# Designing a minibinder against DNA polymerase III subunit chi

The target was the chi subunit of DNA polymerase III, the bacterial replicative polymerase, from Acidihalobacter.

Target sequence: MNEATATRVDFYLLPTAEPLARLQFACKLADKALASGRRLHVLTGDRSECEMLGRLLWTYGDISFRPHAITDAGNTDYPITLGCTADSLTGGSALLNLAPDVPDHYALFDQIAEIVDENPDIKIRGREHYRLYRSYGCDLQHHALGQTS

Its site combined strand residues, including F11, L13 and H142, with a helix bearing K123, R127, Y130, R131 and R134 and loops bearing P15, E118 and L145. The binder was a helical protein of 94 residues.

Starting sequence: MESLPEKVSKKLNKLANNSKNGVKELKELLKLVANLSPEEFEQVARGVDFIVGAFAEDIPDLKISKEEKKLLKKKAKELQKLVKQKAKKQKELQ

This is the structural model for those sequences.
């Protein structure tokens, strides 16, 4: 008998609708993963978003070296991996879901992060994801982030 | 002693993870939110909006009576209305 614990899902609620805010916060979550020695896979909605996040990981903020690889499988030695294809997820400790849908393989991860901002379409989709994780029996937490300009 | 924003966050988590006492949780949230200062409200407004919105969307699917669903919908809308009113008032003060 396995001792499966429920996947923990953390919803980060950004105070802004600024372009790139979700991707910039993704860089901050990558920093947290690097600092804690945890692996993070980031699932983006398409290749364009994946490539833009890759560029931000090298350029955004004070840290200019976030070792990462672009691979849909997430099975490399790199601590941060980026992909845009949910079907090839192989699991690990943490997923950051930036994609429009919850991946079928969500339960392969101990922890999932979702980022919602003040754009109406993103908020609607975020609530849909929240309801779906709830129906799966996940452990849901939310973090209303403070004002940042 | 817990701050009002911490009490709101705990109640939101109860609402999200335990629907058995939804009317009670919404009533208590109404009281807590009504008593928030502008600074306290700013800390929790997005959380209340997000969570109560998601809960309200789930009400049709709950395994409870039609009468209980009506009451939950009414209380959720009251809370959503209170949050909108406080957000509008706070915007006018800036």

All structures and outcomes described here were computed, and none was confirmed by experiment. Each mutant was made from, and compared with, the best design so far, called the parent. Below, residues belong to the binder unless assigned to the target.

## Helix 3 and the centre of the site

The first mutant was S9G/E42A/F50H. S9 and E42 only grazed the target, whereas F50 lay among target F11, L13, V116, G126, R127 and Y130. The resulting protein was predicted to be a far looser binder than the parent. It could not be placed reliably, so any explanation is tentative, but polar histidine probably suited this largely nonpolar pocket poorly.

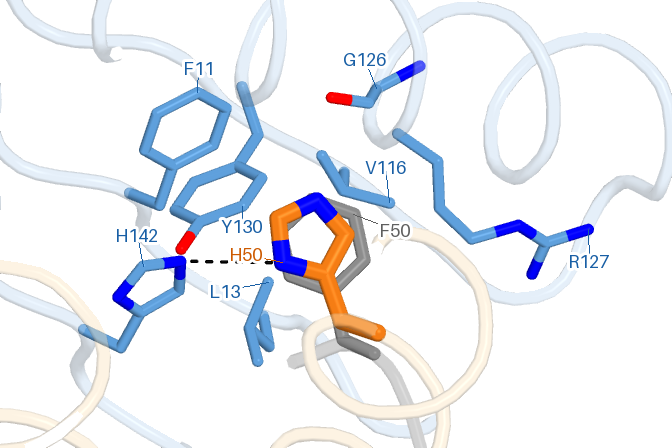
F50H is shown with the old side chain in gray, the new one in orange, and target residues, including F11, L13 and Y130, in blue. Only one of the repeated predictions is pictured each time, with dashes for its possible hydrogen bonds; the text goes by what most predictions agree on, which may be fewer bonds.

In L12V/N13F/R46W, the first two substitutions replaced residues touching target H142. The third removed an arginine that hydrogen-bonded to the backbone of target L13 and L145. The mutant showed a large loss of predicted affinity. No dependable complex emerged, although tryptophan seems unlikely to reproduce the spread of hydrogen bonds offered by arginine.

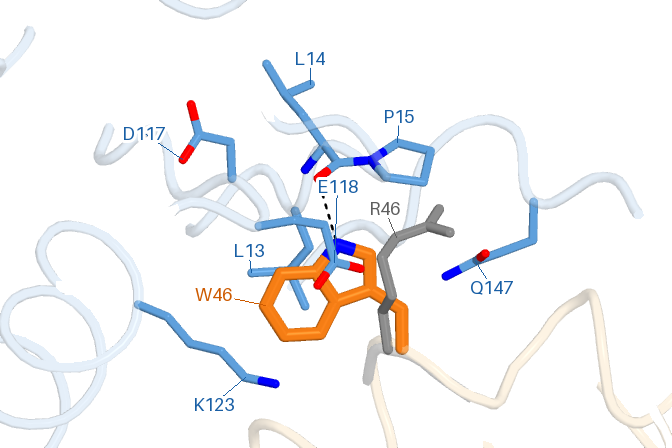
R46W is shown with target L13, P15 and E118.

R46E/D49F/E57Y altered the same arginine and two acids: D49, paired with target K123 and R127, and E57, paired with target R131. As a variant of the parent, it was a far weaker predicted binder. Its position on the target was uncertain. Plausibly, glutamate was repelled by target E118, while the aromatic rings could not replace salt bridges.

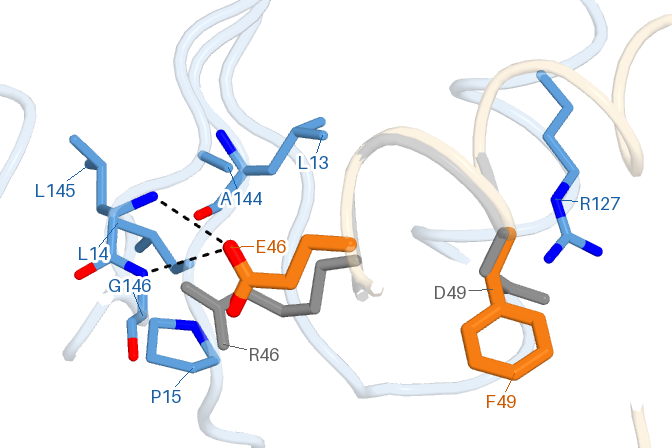
R46E and D49F are shown with target L13, R127 and L145.

E42N/I51P/F55R changed two marginal residues along with I51, which rested against target Y130 and H142. The computed verdict was a large loss. No trustworthy arrangement was found, but proline lacks a backbone amide hydrogen and may have disrupted helix 3.

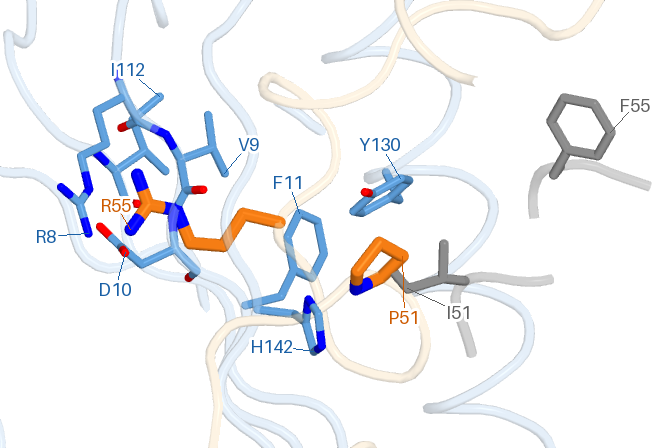
I51P and F55R are shown near target F11, Y130 and H142, with the mutant laid onto the parent's pose.

## The target's strand edge and basic helix

In N13D/A45K/I51V, the old N13 had hydrogen-bonded to target H142, A45 had no stable contact, and I51 had touched target Y130 and H142. With these substitutions, the binder was predicted to bind more tightly, and it became the parent. D13 bonded to both the side chain and backbone of target H142, N17 gained a bond to target D139, and V51 retained target Y130. Better pairing along the strand probably helped, although no substitution was tested alone.

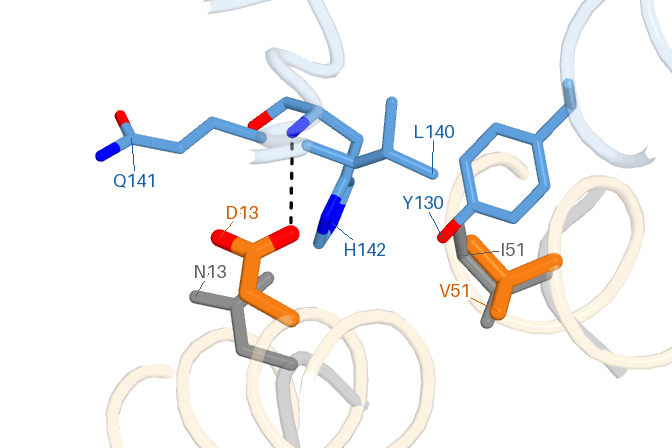
N13D and I51V are shown with target Y130, L140, Q141 and H142.

L12G/E42L/A54V replaced L12, which touched target H142, the peripheral E42, and A54, which met target R127 and R131. With these changes, binding was expected to be comparable, and the parent was kept. G12 lost its contact, but V54 lay against target R127, Y130 and R131, and S9 bonded to target H142. Gains and losses may have cancelled.

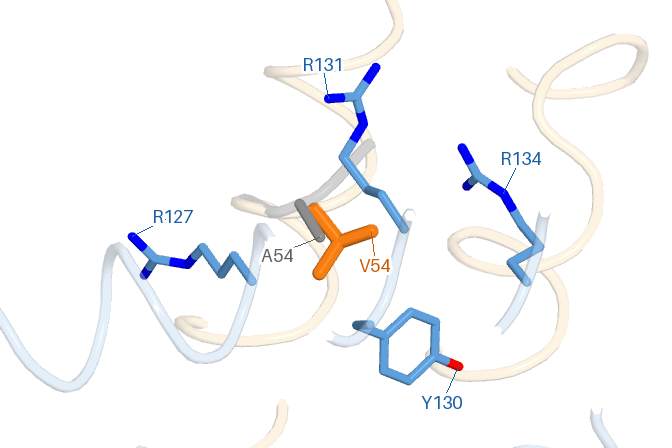
A54V is shown with target R127, Y130, R131 and R134.

F50M/F55I/D58E changed the pocket phenylalanine, F55 against target R134, and D58, then only brushing target R131. The resulting protein was modelled as a looser binder. M50 kept target F11, L13 and Y130 but missed V116, G126 and R127 of that pocket. Poorer filling probably outweighed the new salt bridge from E58 to target R134.

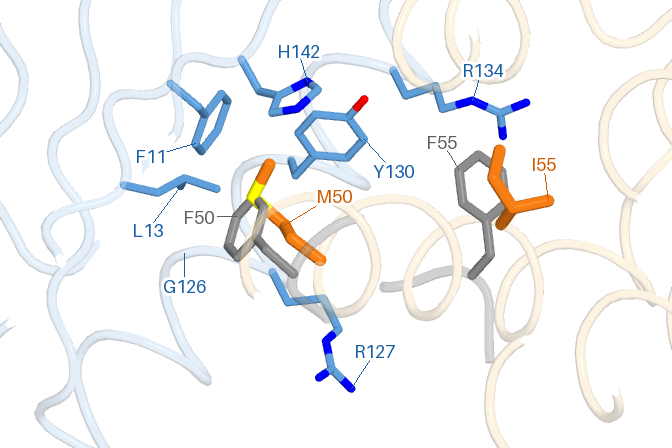
F50M and F55I are shown with target F11, L13, Y130 and R134.

In P60D/L62F/K74E, only P60 had steadily touched the target, at its R131 and S135; L62 lay in a loop and K74 in helix 4. The mutant gained predicted affinity and became the parent. F62 settled against target R134, and E57 regained a salt bridge to target R131. D60 and E74 made no lasting contact, but their negative charge may have complemented the basic helix. The individual contributions were not separated.

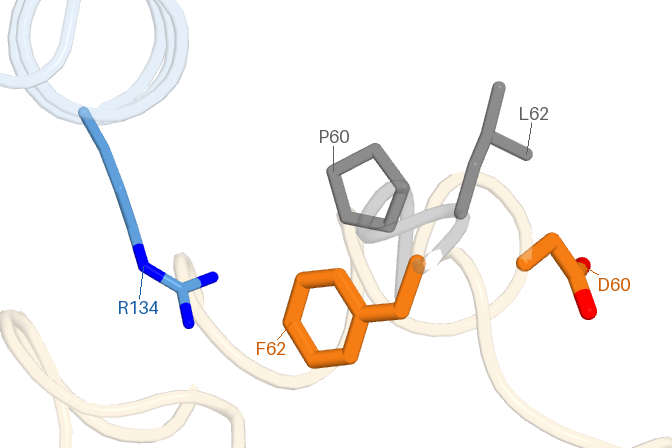
P60D and L62F are shown with target R134, with the old binder laid onto the mutant's pose.

## The target's loops and binder helix 1

R46F/A54T/D58Q replaced the backbone-binding arginine, A54 against target Y130 and R131, and D58, now paired with target R131 and R134. Relative to the parent, it was a far weaker predicted binder. F46 spread over a broad patch including target L13, P15 and E118, but made no hydrogen bonds, and Q58 formed no salt bridges. Extra packing apparently could not repay these polar losses.

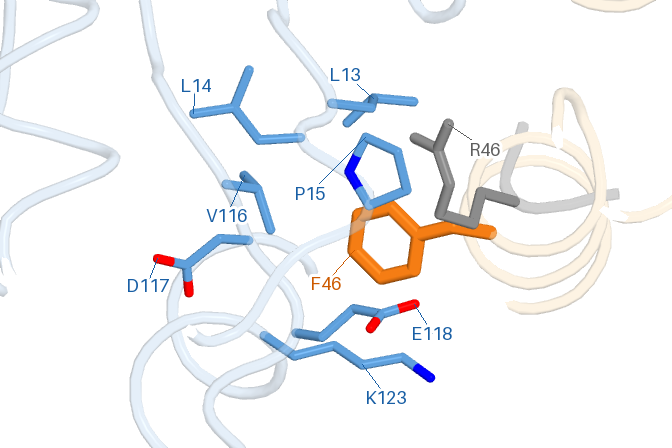
R46F is shown with target L13, P15, V116 and E118.

In L15F/A16F/R46Y, L15 had grazed target R134, A16 had rested on target Y130, and R46 had bonded to the target backbone. The computed verdict was a large loss. F16 added contact with target L140, while Y46 kept target P15 and E118 without the backbone bonds. Losing those bonds was a likely cause, and the link from N17 to target D139 also disappeared.

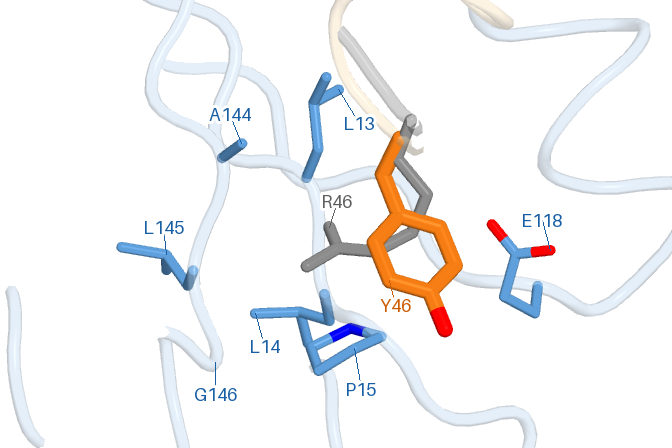
R46Y is shown with target L13, P15, E118 and L145.

L12V/A16L/R46F varied the residues against target H142 and Y130, together with the arginine. So altered, the binder was predicted to bind much more loosely. V12 retained its contact, and L16 and F46 broadened theirs, but the arginine's bonds vanished and V51 left the target surface. Added bulk at position 16 may have compounded the loss by holding neighbours away.

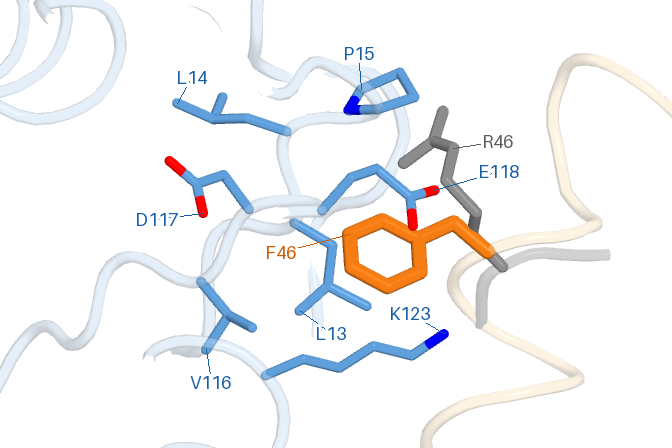
R46F is shown with target L14, P15, D117 and K123.

D13H/L15D/E57Y replaced D13, bonded to target H142, the marginal L15, and E57, paired with target R131. With these substitutions, binding was expected to be far poorer. H13 kept the backbone bond to target H142 but not the side-chain bond, and Y57 touched target R131 without a salt bridge. Both acids may have mattered, though D15 could also have unsettled helix 1.

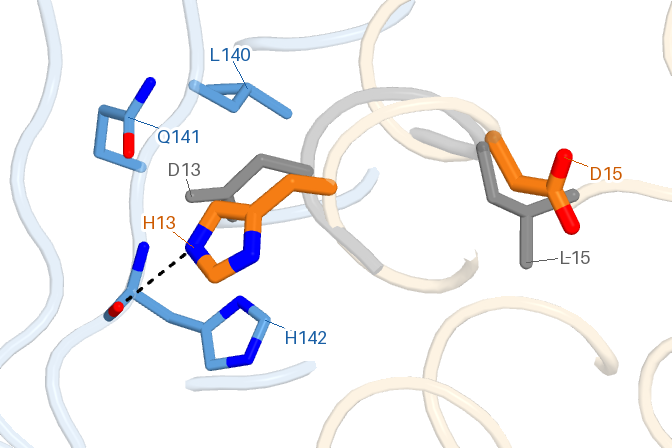
D13H and L15D are shown with target L140, Q141 and H142.

D13N/R46L/V51I restored two starting residues beside target H142 and removed the arginine that bridged target L13 and L145. The resulting protein was predicted to be a far looser binder. N13 and I51 preserved their local contacts, although N17 lost target D139. L46 offered only packing, again suggesting that position 46 needed hydrogen-bond donors.

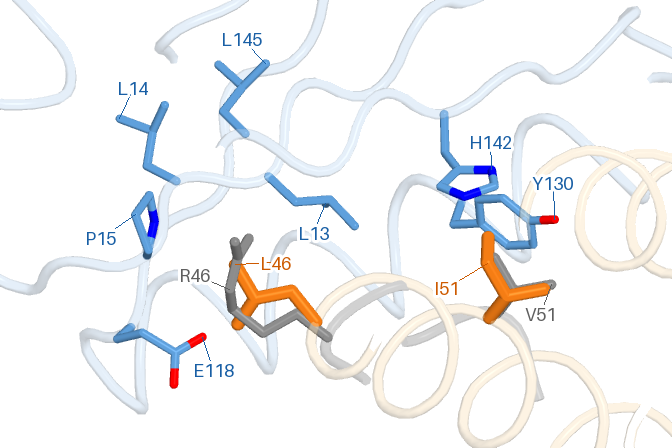
R46L and V51I are shown with target L13, P15, E118, Y130 and H142.

D13E/V51I/E57D made conservative changes to residues touching target H142, Y130 and R131, respectively. The mutant showed a large loss of predicted affinity. The longer E13 scarcely met the strand, the shorter D57 lost its salt bridge, and I51 kept valine's partners. Because charge was unchanged, the reach of the acids probably mattered.

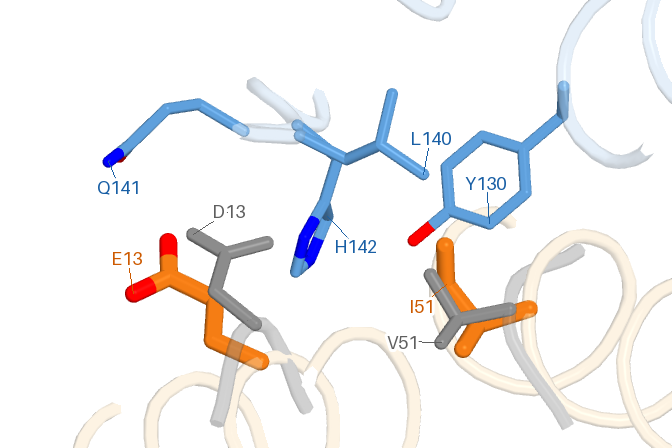
D13E and V51I are shown with target Y130, Q141 and H142.

S9G/R46Y/A54V changed S9 near target H142, R46 at the target's loops, and A54 against target Y130 and R131. As a variant of the parent, it was a much weaker predicted binder. There was no reliable complex to inspect. V54 had been tolerated in an earlier combination, so suspicion fell on the missing arginine and on glycine's tendency to loosen helices.

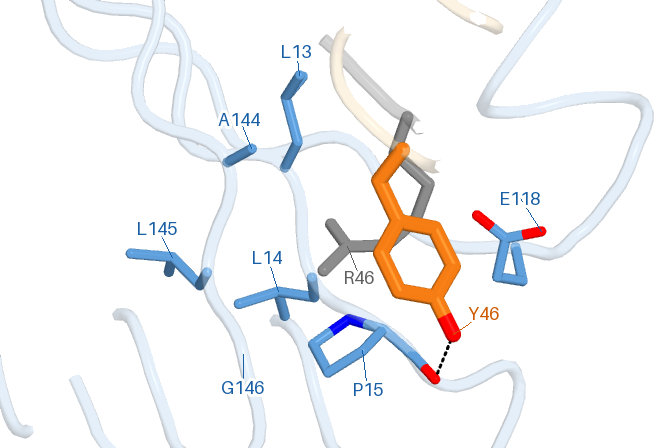
R46Y is shown with target P15, E118, A144 and L145.

## The central pocket and its rim

In L12T/L15M/F50Y, L12 had touched target H142, L15 had skimmed target R134, and F50 had filled the pocket. The computed verdict was a large loss. T12 kept its contact and M15 had none, while Y50 bonded to the backbone of target G126 and R127 but lost target V116. Burying a hydroxyl may have cost more than those bonds returned.

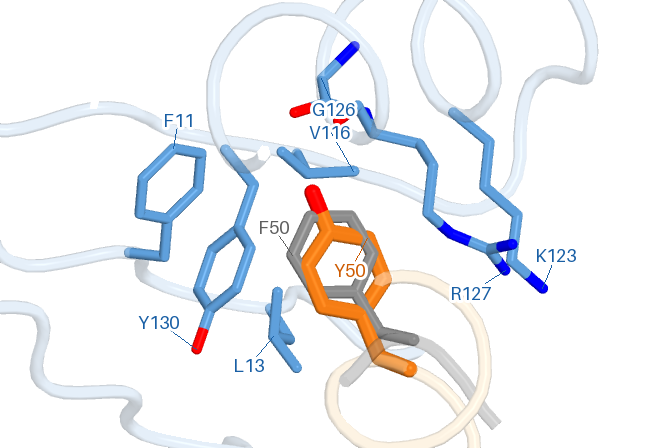
F50Y is shown with target F11, V116, G126, R127 and Y130.

S9N/L12N/G53Y altered two residues beside target H142 and a glycine that grazed target R127. Once these were replaced, the binder was predicted to bind far more loosely. N12 bonded to target H142 and Y53 added little contact, but D49 lost its salt bridge and backbone bond to target R127. The tyrosine may have disturbed that pair, although the contacts did not show how.

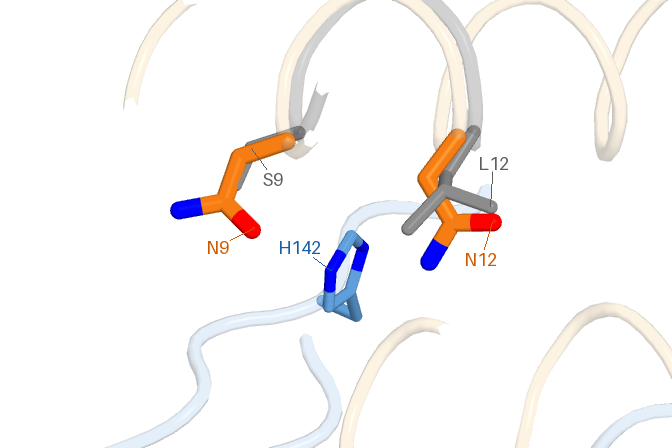
L12N and S9N are shown with target H142.

A16Q/G47Q/D58Q replaced A16 on target Y130, G47 near target L13, H142 and A144, and the salt-bridging D58. With these changes, binding was expected to be much poorer. Q47 bonded to target H142, but L12 lost that residue, D13 lost its bond to the strand backbone, and Q58 made no salt bridges. Crowding and the missing charge probably both contributed.

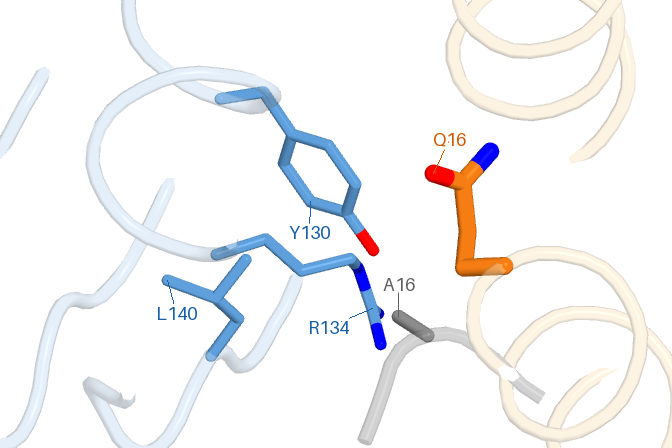
A16Q is shown with target Y130, R134 and L140.

## The interface as a whole

The best design overall carried N13D/A45K/I51V and P60D/L62F/K74E. It was predicted to bind more tightly than the starting design, with a confidently modelled interface.

Final sequence: MESLPEKVSKKLDKLANNSKNGVKELKELLKLVANLSPEEFEQVKRGVDFVVGAFAEDIDDFKISKEEKKLLKEKAKELQKLVKQKAKKQKELQ

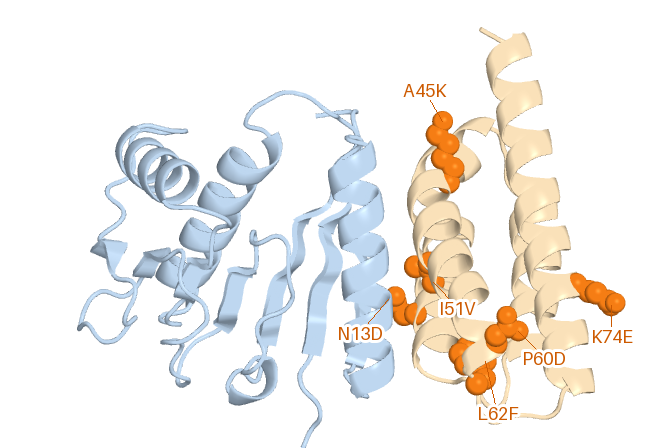
The final complex is shown with the target in pale blue, the binder in pale orange, and side chains that differ from the start as orange spheres.

The predictions favored two anchors on helix 3: phenylalanine at position 50, filling the pocket between the target's strands and helix, and arginine at position 46, donating hydrogen bonds to the backbone of target L13 and L145. Acids at positions 49, 57 and 58 complemented target R127, R131 and R134, while F55 and F62 lay against target R134. Along the target's strand, the preferred arrangement had a short aspartate at position 13 bonded to target H142, supported by L12 and N17. Compact A16, V51 and A54 surrounded target Y130.

The predictions disfavored mutants with aromatic, aliphatic or acidic residues at position 46, histidine, methionine or tyrosine at 50, proline at 51, or bulky residues at 16, 47 or 53. Mutants that removed or resized the interface acids also fared poorly. Because substitutions always came in groups, these preferences remain inferences, but they suggest that added contact is a poor exchange for well-placed hydrogen bonds and charges on this target.